Designing a minibinder against an Hpt domain

The target is an Hpt domain-containing protein from Eubacteriales, and the sequence used may be one domain of it. Its binding site is mostly helical, with a hydrophobic patch of phenylalanine, valine and leucine alongside several arginines and lysines.

Target sequence: MTVQECYERIGGDYESVFGRFRKEDRIKKFVFRFPGDKSFETLCTSFESGNMEEAFRAAHTLKGVSQNLSFDRLYKSSHEITEALRAEDKEAVETLLPRVREDYELTVSTIQALQAEEA

Starting minibinder, 67 residues: SVRERFLREFREFRRAPKLPYDGAYLLVLELDADEIEDGEMTDEEIRAALARLRRFAAERRARRAAQ

Computed backbone of the complex, before any changes:
């Protein structure tokens, strides 16, 4: 699997990220760091504990990281849940969270598969 | 130089206590720093990166003051 194929599988925009990062090796450097990002985990634990402010900040971080890496699919779902958290709409958050989880897990597992092939 | 100014101010930004939004800012700025250290940015591009850094720092200060 190539980096470009990884982006296709996760619903990302490879042309956008290549235009910004200019080198495939730089793209890989930052993409391989993404599984270590704690924003999704923090979103889940904060929302479960009722800390809406922390959950919002975590979701906003996940959205921002996704946008900067051109993970468009995850960016879109994390944007929607960020807006639900801004509105303190718990029912909307609960409705959206499974999709954010699906997009996040797809992204991480695909990156980890690419990482394993490069090892 | 504008290169030295960016790297000094980024070092200061990284040392400050983190807020939840800092992860997205740090990703952008670490990319900028990586390109600057590799000599891949013009002085004009570095000035744009410095403006981003200062905007992020100001936003962090405003959020911290609101808490």
């Amino acid at each position: 699997m190539t980096v470009q194929e990884c982006y296709e599988r996760i619903g990302g925009d490879y042309e956008s990220v290549f235009g910004r990062f200019r080198k495939e090796d730089r793209i890989k450097k930052f993409v391989f760091r993404f599984p270590g990002d704690k924003s999704f985990e923090t979103l889940c634990t904060s929302f479960e504990s009722g800390n809406m402010e922390e959950a919002f900040r975590a979701a906003h971080t996940l959205k921002g990281v996704s946008q900067n890496l051109s993970f468009d699919r995850l960016y879109k779902s994390s944007h929607e849940i960020t807006e639900a958290l801004r509105a303190e709409d718990k029912e909307a958050v609960e409705t959206l969270l499974p999709r954010v989880r699906e997009d996040y897990e797809l992204t991480v597992s695909t990156i980890q598969a690419l990482q394993a092939e490069e090892a | 130089s504008v290169r030295e100014r960016f790297l000094r101010e980024f070092r200061e930004f990284r040392r400050a206590p983190k807020l939840p939004y800092d992860g997205a800012y740090l990703l952008v700025l670490e990319l900028d720093a990586d390109e600057i250290e590799d000599g891949e940015m013009t002085d004009e591009e570095i000035r744009a990166a410095l403006a981003r850094l200062r905007r992020f720092a100001a936003e962090r200060r405003a959020r911290r003051a609101a808490q």

All structures and binding outcomes here are computed predictions, not measurements. Each variant is compared with the parent sequence, meaning the best design so far, and every substitution is in the binder.

Does G23L make the binder bind the target better? No, predicted binding stays about the same. G23, in the binder's second helix, only grazes target T61 and V65. Leucine offers more hydrophobic surface, but the variant cannot be placed reliably, so its contacts are unknown. Glycine stays.

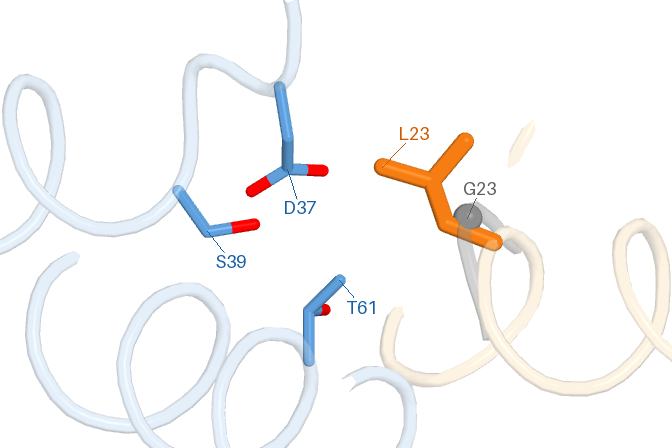
G23L near target D37, S39 and T61, with the old side chain in gray, the new one in orange and target residues in blue. Only one of the repeated predictions is pictured each time, with dashes for its possible hydrogen bonds; the text counts only contacts that most of the models share.

Would Y21F with L31I hurt the binder's grip? No, binding is expected to hold steady. Binder Y21, in a loop, rests against target F56, R57 and H60, whereas phenylalanine keeps only R57. In the second helix, isoleucine at 31 retains target F21 and F30 but loses R26, while binder D34 gains contact with F30. These conservative substitutions seem to preserve enough packing, but neither is kept.

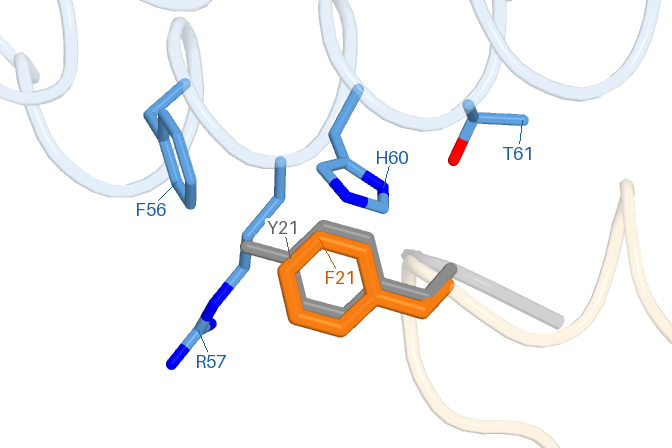
Y21F beside target F56, R57, H60 and T61.

Does P20E with E30R strengthen, weaken or preserve binding? It weakens it, by this prediction. In the parent sequence, loop residue P20 touches target R57, and E30 in the second helix lies against target F30 and forms a salt bridge with R33. The variant has no dependable bound structure. Arginine at 30 could repel target R33, though losing the rigid proline may also matter. Both substitutions are dropped.

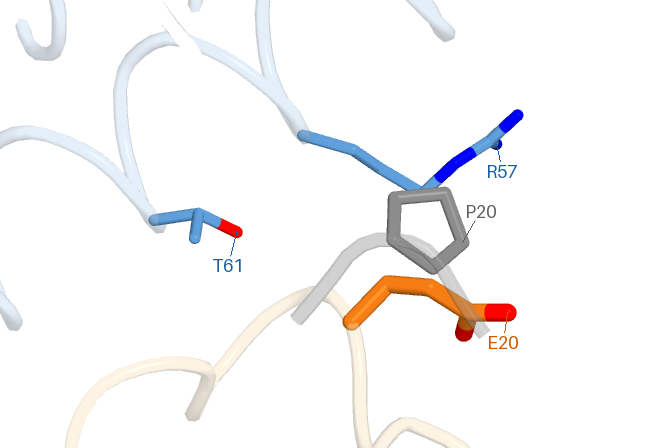
P20E beside target R57 and T61.

How does predicted affinity change with E30Q? It falls. Glutamine is about the size of glutamate but neutral, so it cannot form the salt bridge to target R33. The variant's placement is uncertain, but a loss from so small a change suggests that the charge matters. E30 stays.

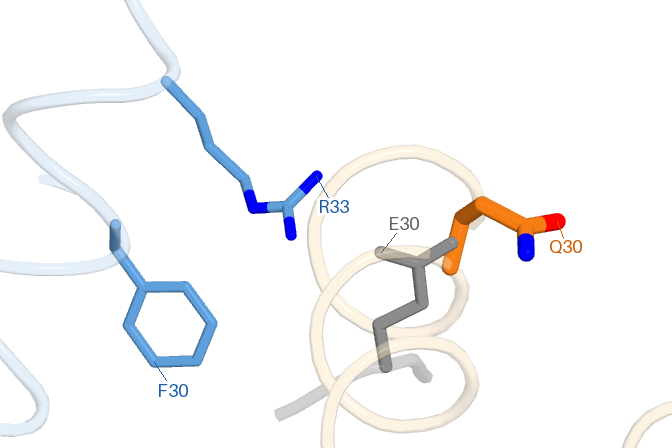
E30Q beside target F30 and R33.

Does D34V improve binding? No, the variant is predicted to bind worse. Binder D34, one helical turn beyond E30, forms salt bridges with target R26 and K29. No reliable arrangement emerges with valine, which presumably leaves those positive charges without a partner here. D34 is retained.

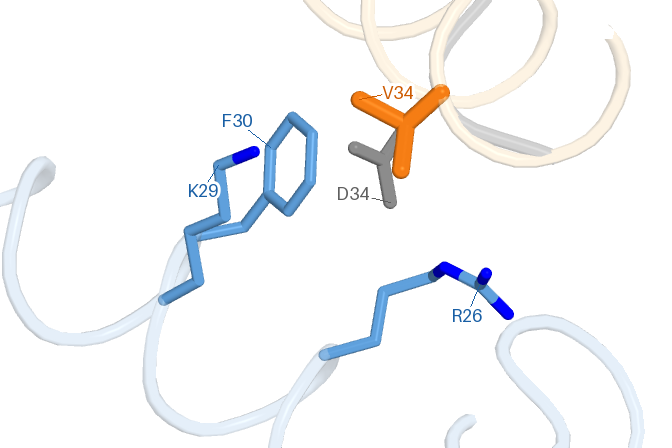
D34V laid onto the parent's pose, near target R26, K29 and F30.

Would Y21W loosen the binder's hold? No, predicted binding holds steady. Tryptophan keeps the contact with target R57 and adds a backbone hydrogen bond to T61, but gives up target F56 and H60. Binder L27 also loses target V65. The gains and losses may offset each other, and tyrosine stays.

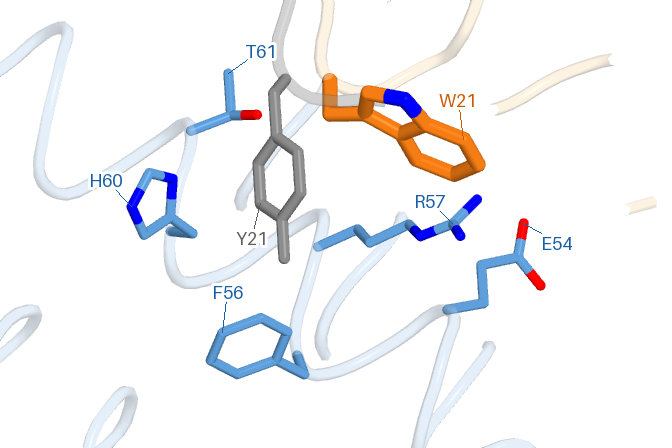
Y21W among target E54, F56, R57, H60 and T61.

What is the best estimate for G23Y: stronger, weaker or preserved binding? Preserved, according to the computation. As with leucine, glycine's faint contact with target T61 and V65 gives way to an unresolved placement. Neither large side chain suggests a benefit from bulk here, and the parent sequence stands.

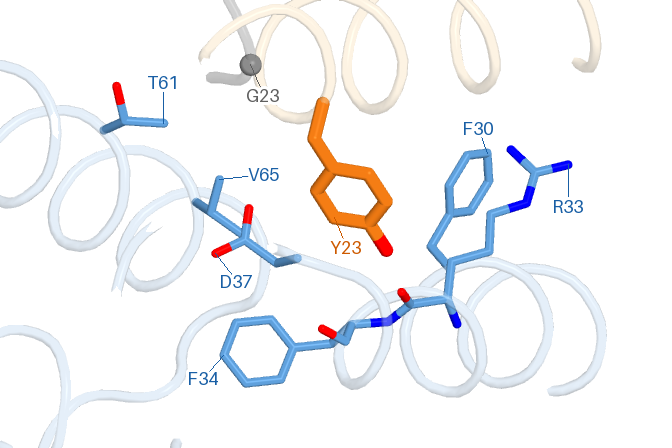
G23Y near target F30, R33, F34, D37, T61 and V65.

What happens to predicted affinity with E30W and D34Q together? It falls. The parent's acids at these positions pair with target R33, R26 and K29, and both replacements are neutral. Their contacts cannot be assigned with confidence, but the result agrees with the earlier losses on removing either charge. Neither is kept.

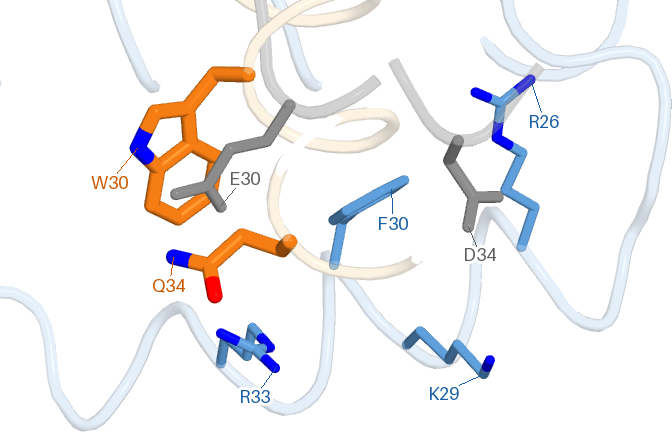
E30W and D34Q beside target R26, K29, F30 and R33.

Does E40G give better binding? No, predicted binding is worse. Binder E40, in the loop after the second helix, forms salt bridges with target K23 and R26. The variant has no trustworthy pose, but glycine removes the side chain and may make the loop more flexible, either of which could be costly. It is discarded.

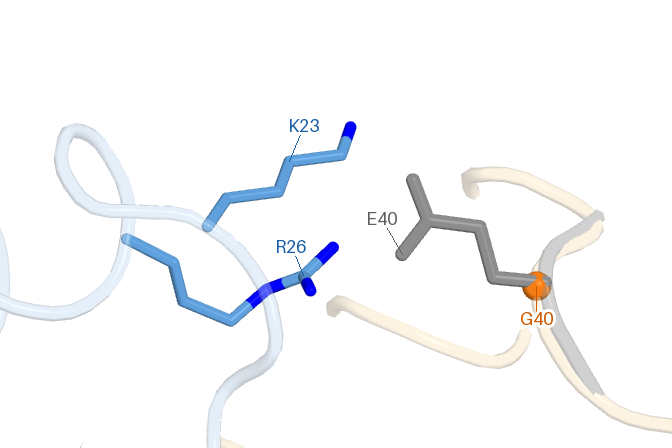
E40G laid onto the parent's pose, near target K23 and R26.

Would E35L hurt the binder's grip? No, it is predicted to improve it greatly. Binder E35, in the second helix, both lies against target R26 and forms a salt bridge with it. Leucine gives up the bridge, keeps the packing and also reaches target R22. Arginine has a hydrocarbon stalk beneath its charged tip, and covering that surface may be worth more than another acid near R26, which already has acidic partners. E35L enters the parent sequence.

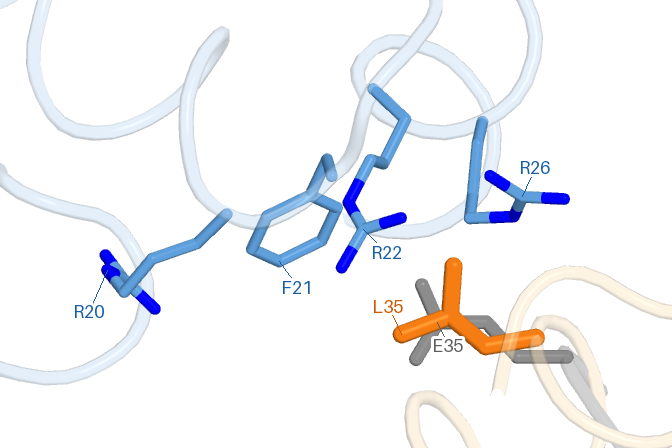
E35L beside target R20, F21, R22 and R26.

Does Y21H with D34Y strengthen, weaken or preserve binding? It weakens it sharply, by this estimate. In the new parent, binder Y21 sits against target T42, R57 and A58 and hydrogen bonds to E54, while binder D34 pairs with target K29. The variant cannot be positioned reliably. Disturbing both ends of the interface may explain the large loss, but the blame cannot be divided. Both are rejected.

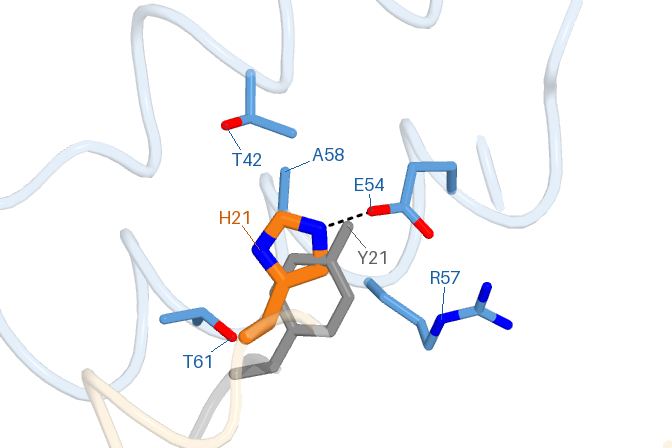
Y21H among target T42, E54, R57, A58 and T61.

How does F56Y affect predicted affinity? It holds steady. The binder's position 56, in its third helix, makes no lasting target contact as either phenylalanine or tyrosine, so the added hydroxyl has no evident partner on the target. The parent sequence is unchanged.

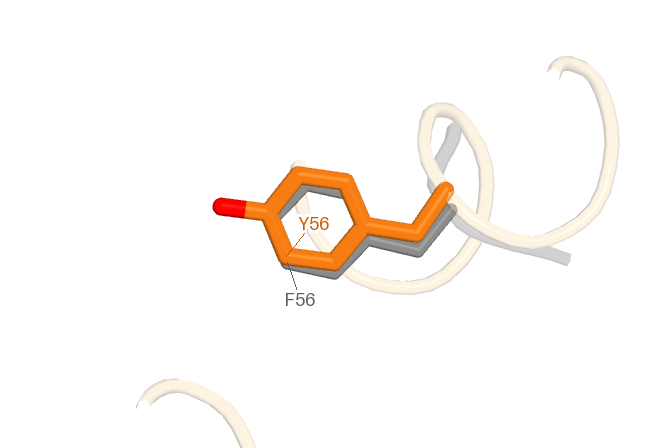
F56Y, with no target residue close enough to draw.

Does L31M make the binder bind better? No, modelled binding gets worse. Binder L31 nestles against target F21, R26 and F30, and methionine trades R26 for L69. Elsewhere, binder A24 moves from target G64 to T61, binder V28 meets target N68, and binder D32 pairs with target R20, but binder L27 loses target N68 and L69. The longer side chain may unsettle neighbouring packing in a way that isoleucine does not. L31 stays.

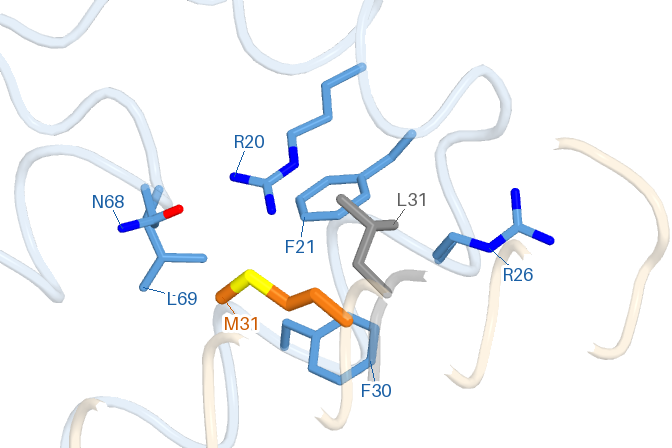
L31M among target R20, F21, R26, F30, N68 and L69.

Would L26V weaken the binder's hold? No, it is expected to improve it. Position 26 is in the binder's second helix, yet neither side chain touches the target consistently. Binder A24 gains a backbone hydrogen bond to target N68, so the effect may be indirect, through how the helix sits. L26V is carried forward.

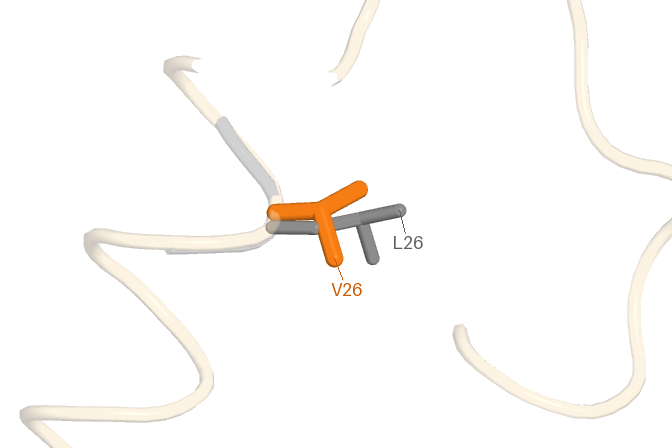
L26V, with no target residue near enough to show.

Is L19V with E40Y likely to strengthen, weaken or preserve binding? The prediction is that it strengthens it. Binder loop position 19 has no stable target contact before or after. Binder E40 in this parent makes a backbone hydrogen bond to target R22 and a salt bridge with R26, whereas tyrosine lies against R22 and K23. Binder L31 gains target R20, and A24 loses its bond to target N68. Unlike glycine, tyrosine may replace charge pairing with useful packing, though L19V could contribute too. Both are kept.

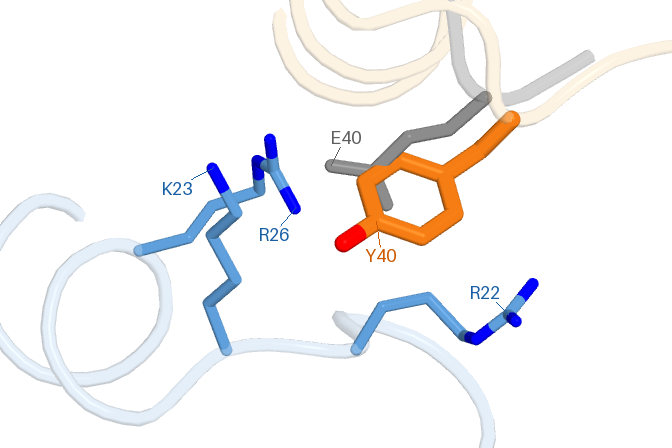
E40Y beside target R22, K23 and R26.

What change in predicted affinity follows from Y25Q with F56Y? It rises. Neither position, in the binder's second and third helices respectively, holds a target contact before or after. Binder A24 gains packing against target V65, but the contacts explain little. F56Y alone makes no clear difference in an earlier parent, which points toward Y25Q or the combination without settling it. Both are kept.

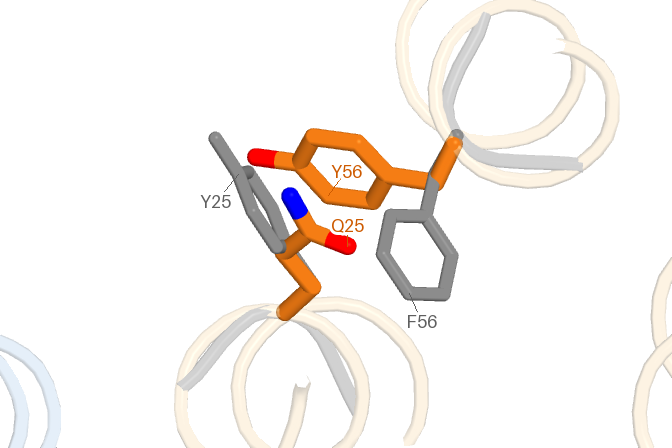
Y25Q and F56Y, with no target residue within drawing range.

The best design overall carries L19V, Y25Q, L26V, E35L, E40Y and F56Y. It is predicted to bind far better than the starting design, and its interface is modelled with confidence.

Final sequence: SVRERFLREFREFRRAPKVPYDGAQVLVLELDADLIEDGYMTDEEIRAALARLRRYAAERRARRAAQ

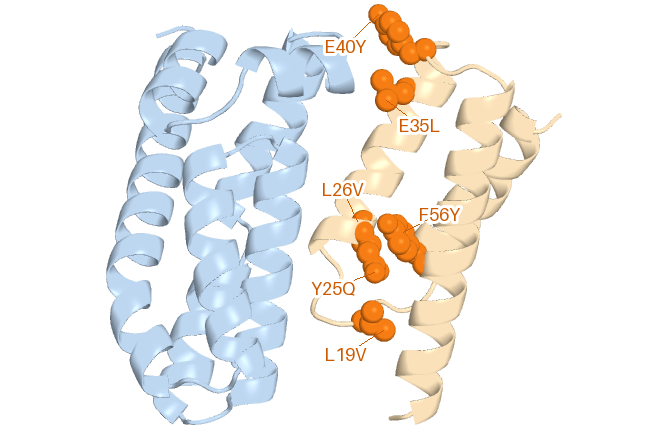
The final complex, with the target in pale blue, the binder in pale orange and side chains that differ from the start as orange spheres.

Against this target, the predictions favor a helix that combines hydrophobic packing with well-placed acids. Binder A24 lies against target G64 and V65, L27 against F30 and L69, and L31 against R20, F21, R26 and F30. Binder E30 and D34 are best kept acidic, for target R33 and K29. Binder D38 pairs with target K23 and R26, although no variant tests it. At binder position 21, a large aromatic ring against target R57 suits the site, with phenylalanine and tryptophan apparently tolerated in place of tyrosine in the starting design.

The predictions also favor packing against some of the target's basic residues. Leucine at binder position 35, against target R22 and R26, gives the clearest gain, and tyrosine at 40, introduced with V19, also rests on target R22. Binder V26 and the pair Q25 and Y56 appear to help indirectly. The changes to avoid are removing the negative charge at 30 or 34, methionine at 31 and glycine at 40, while extra bulk at 23 brings no predicted benefit.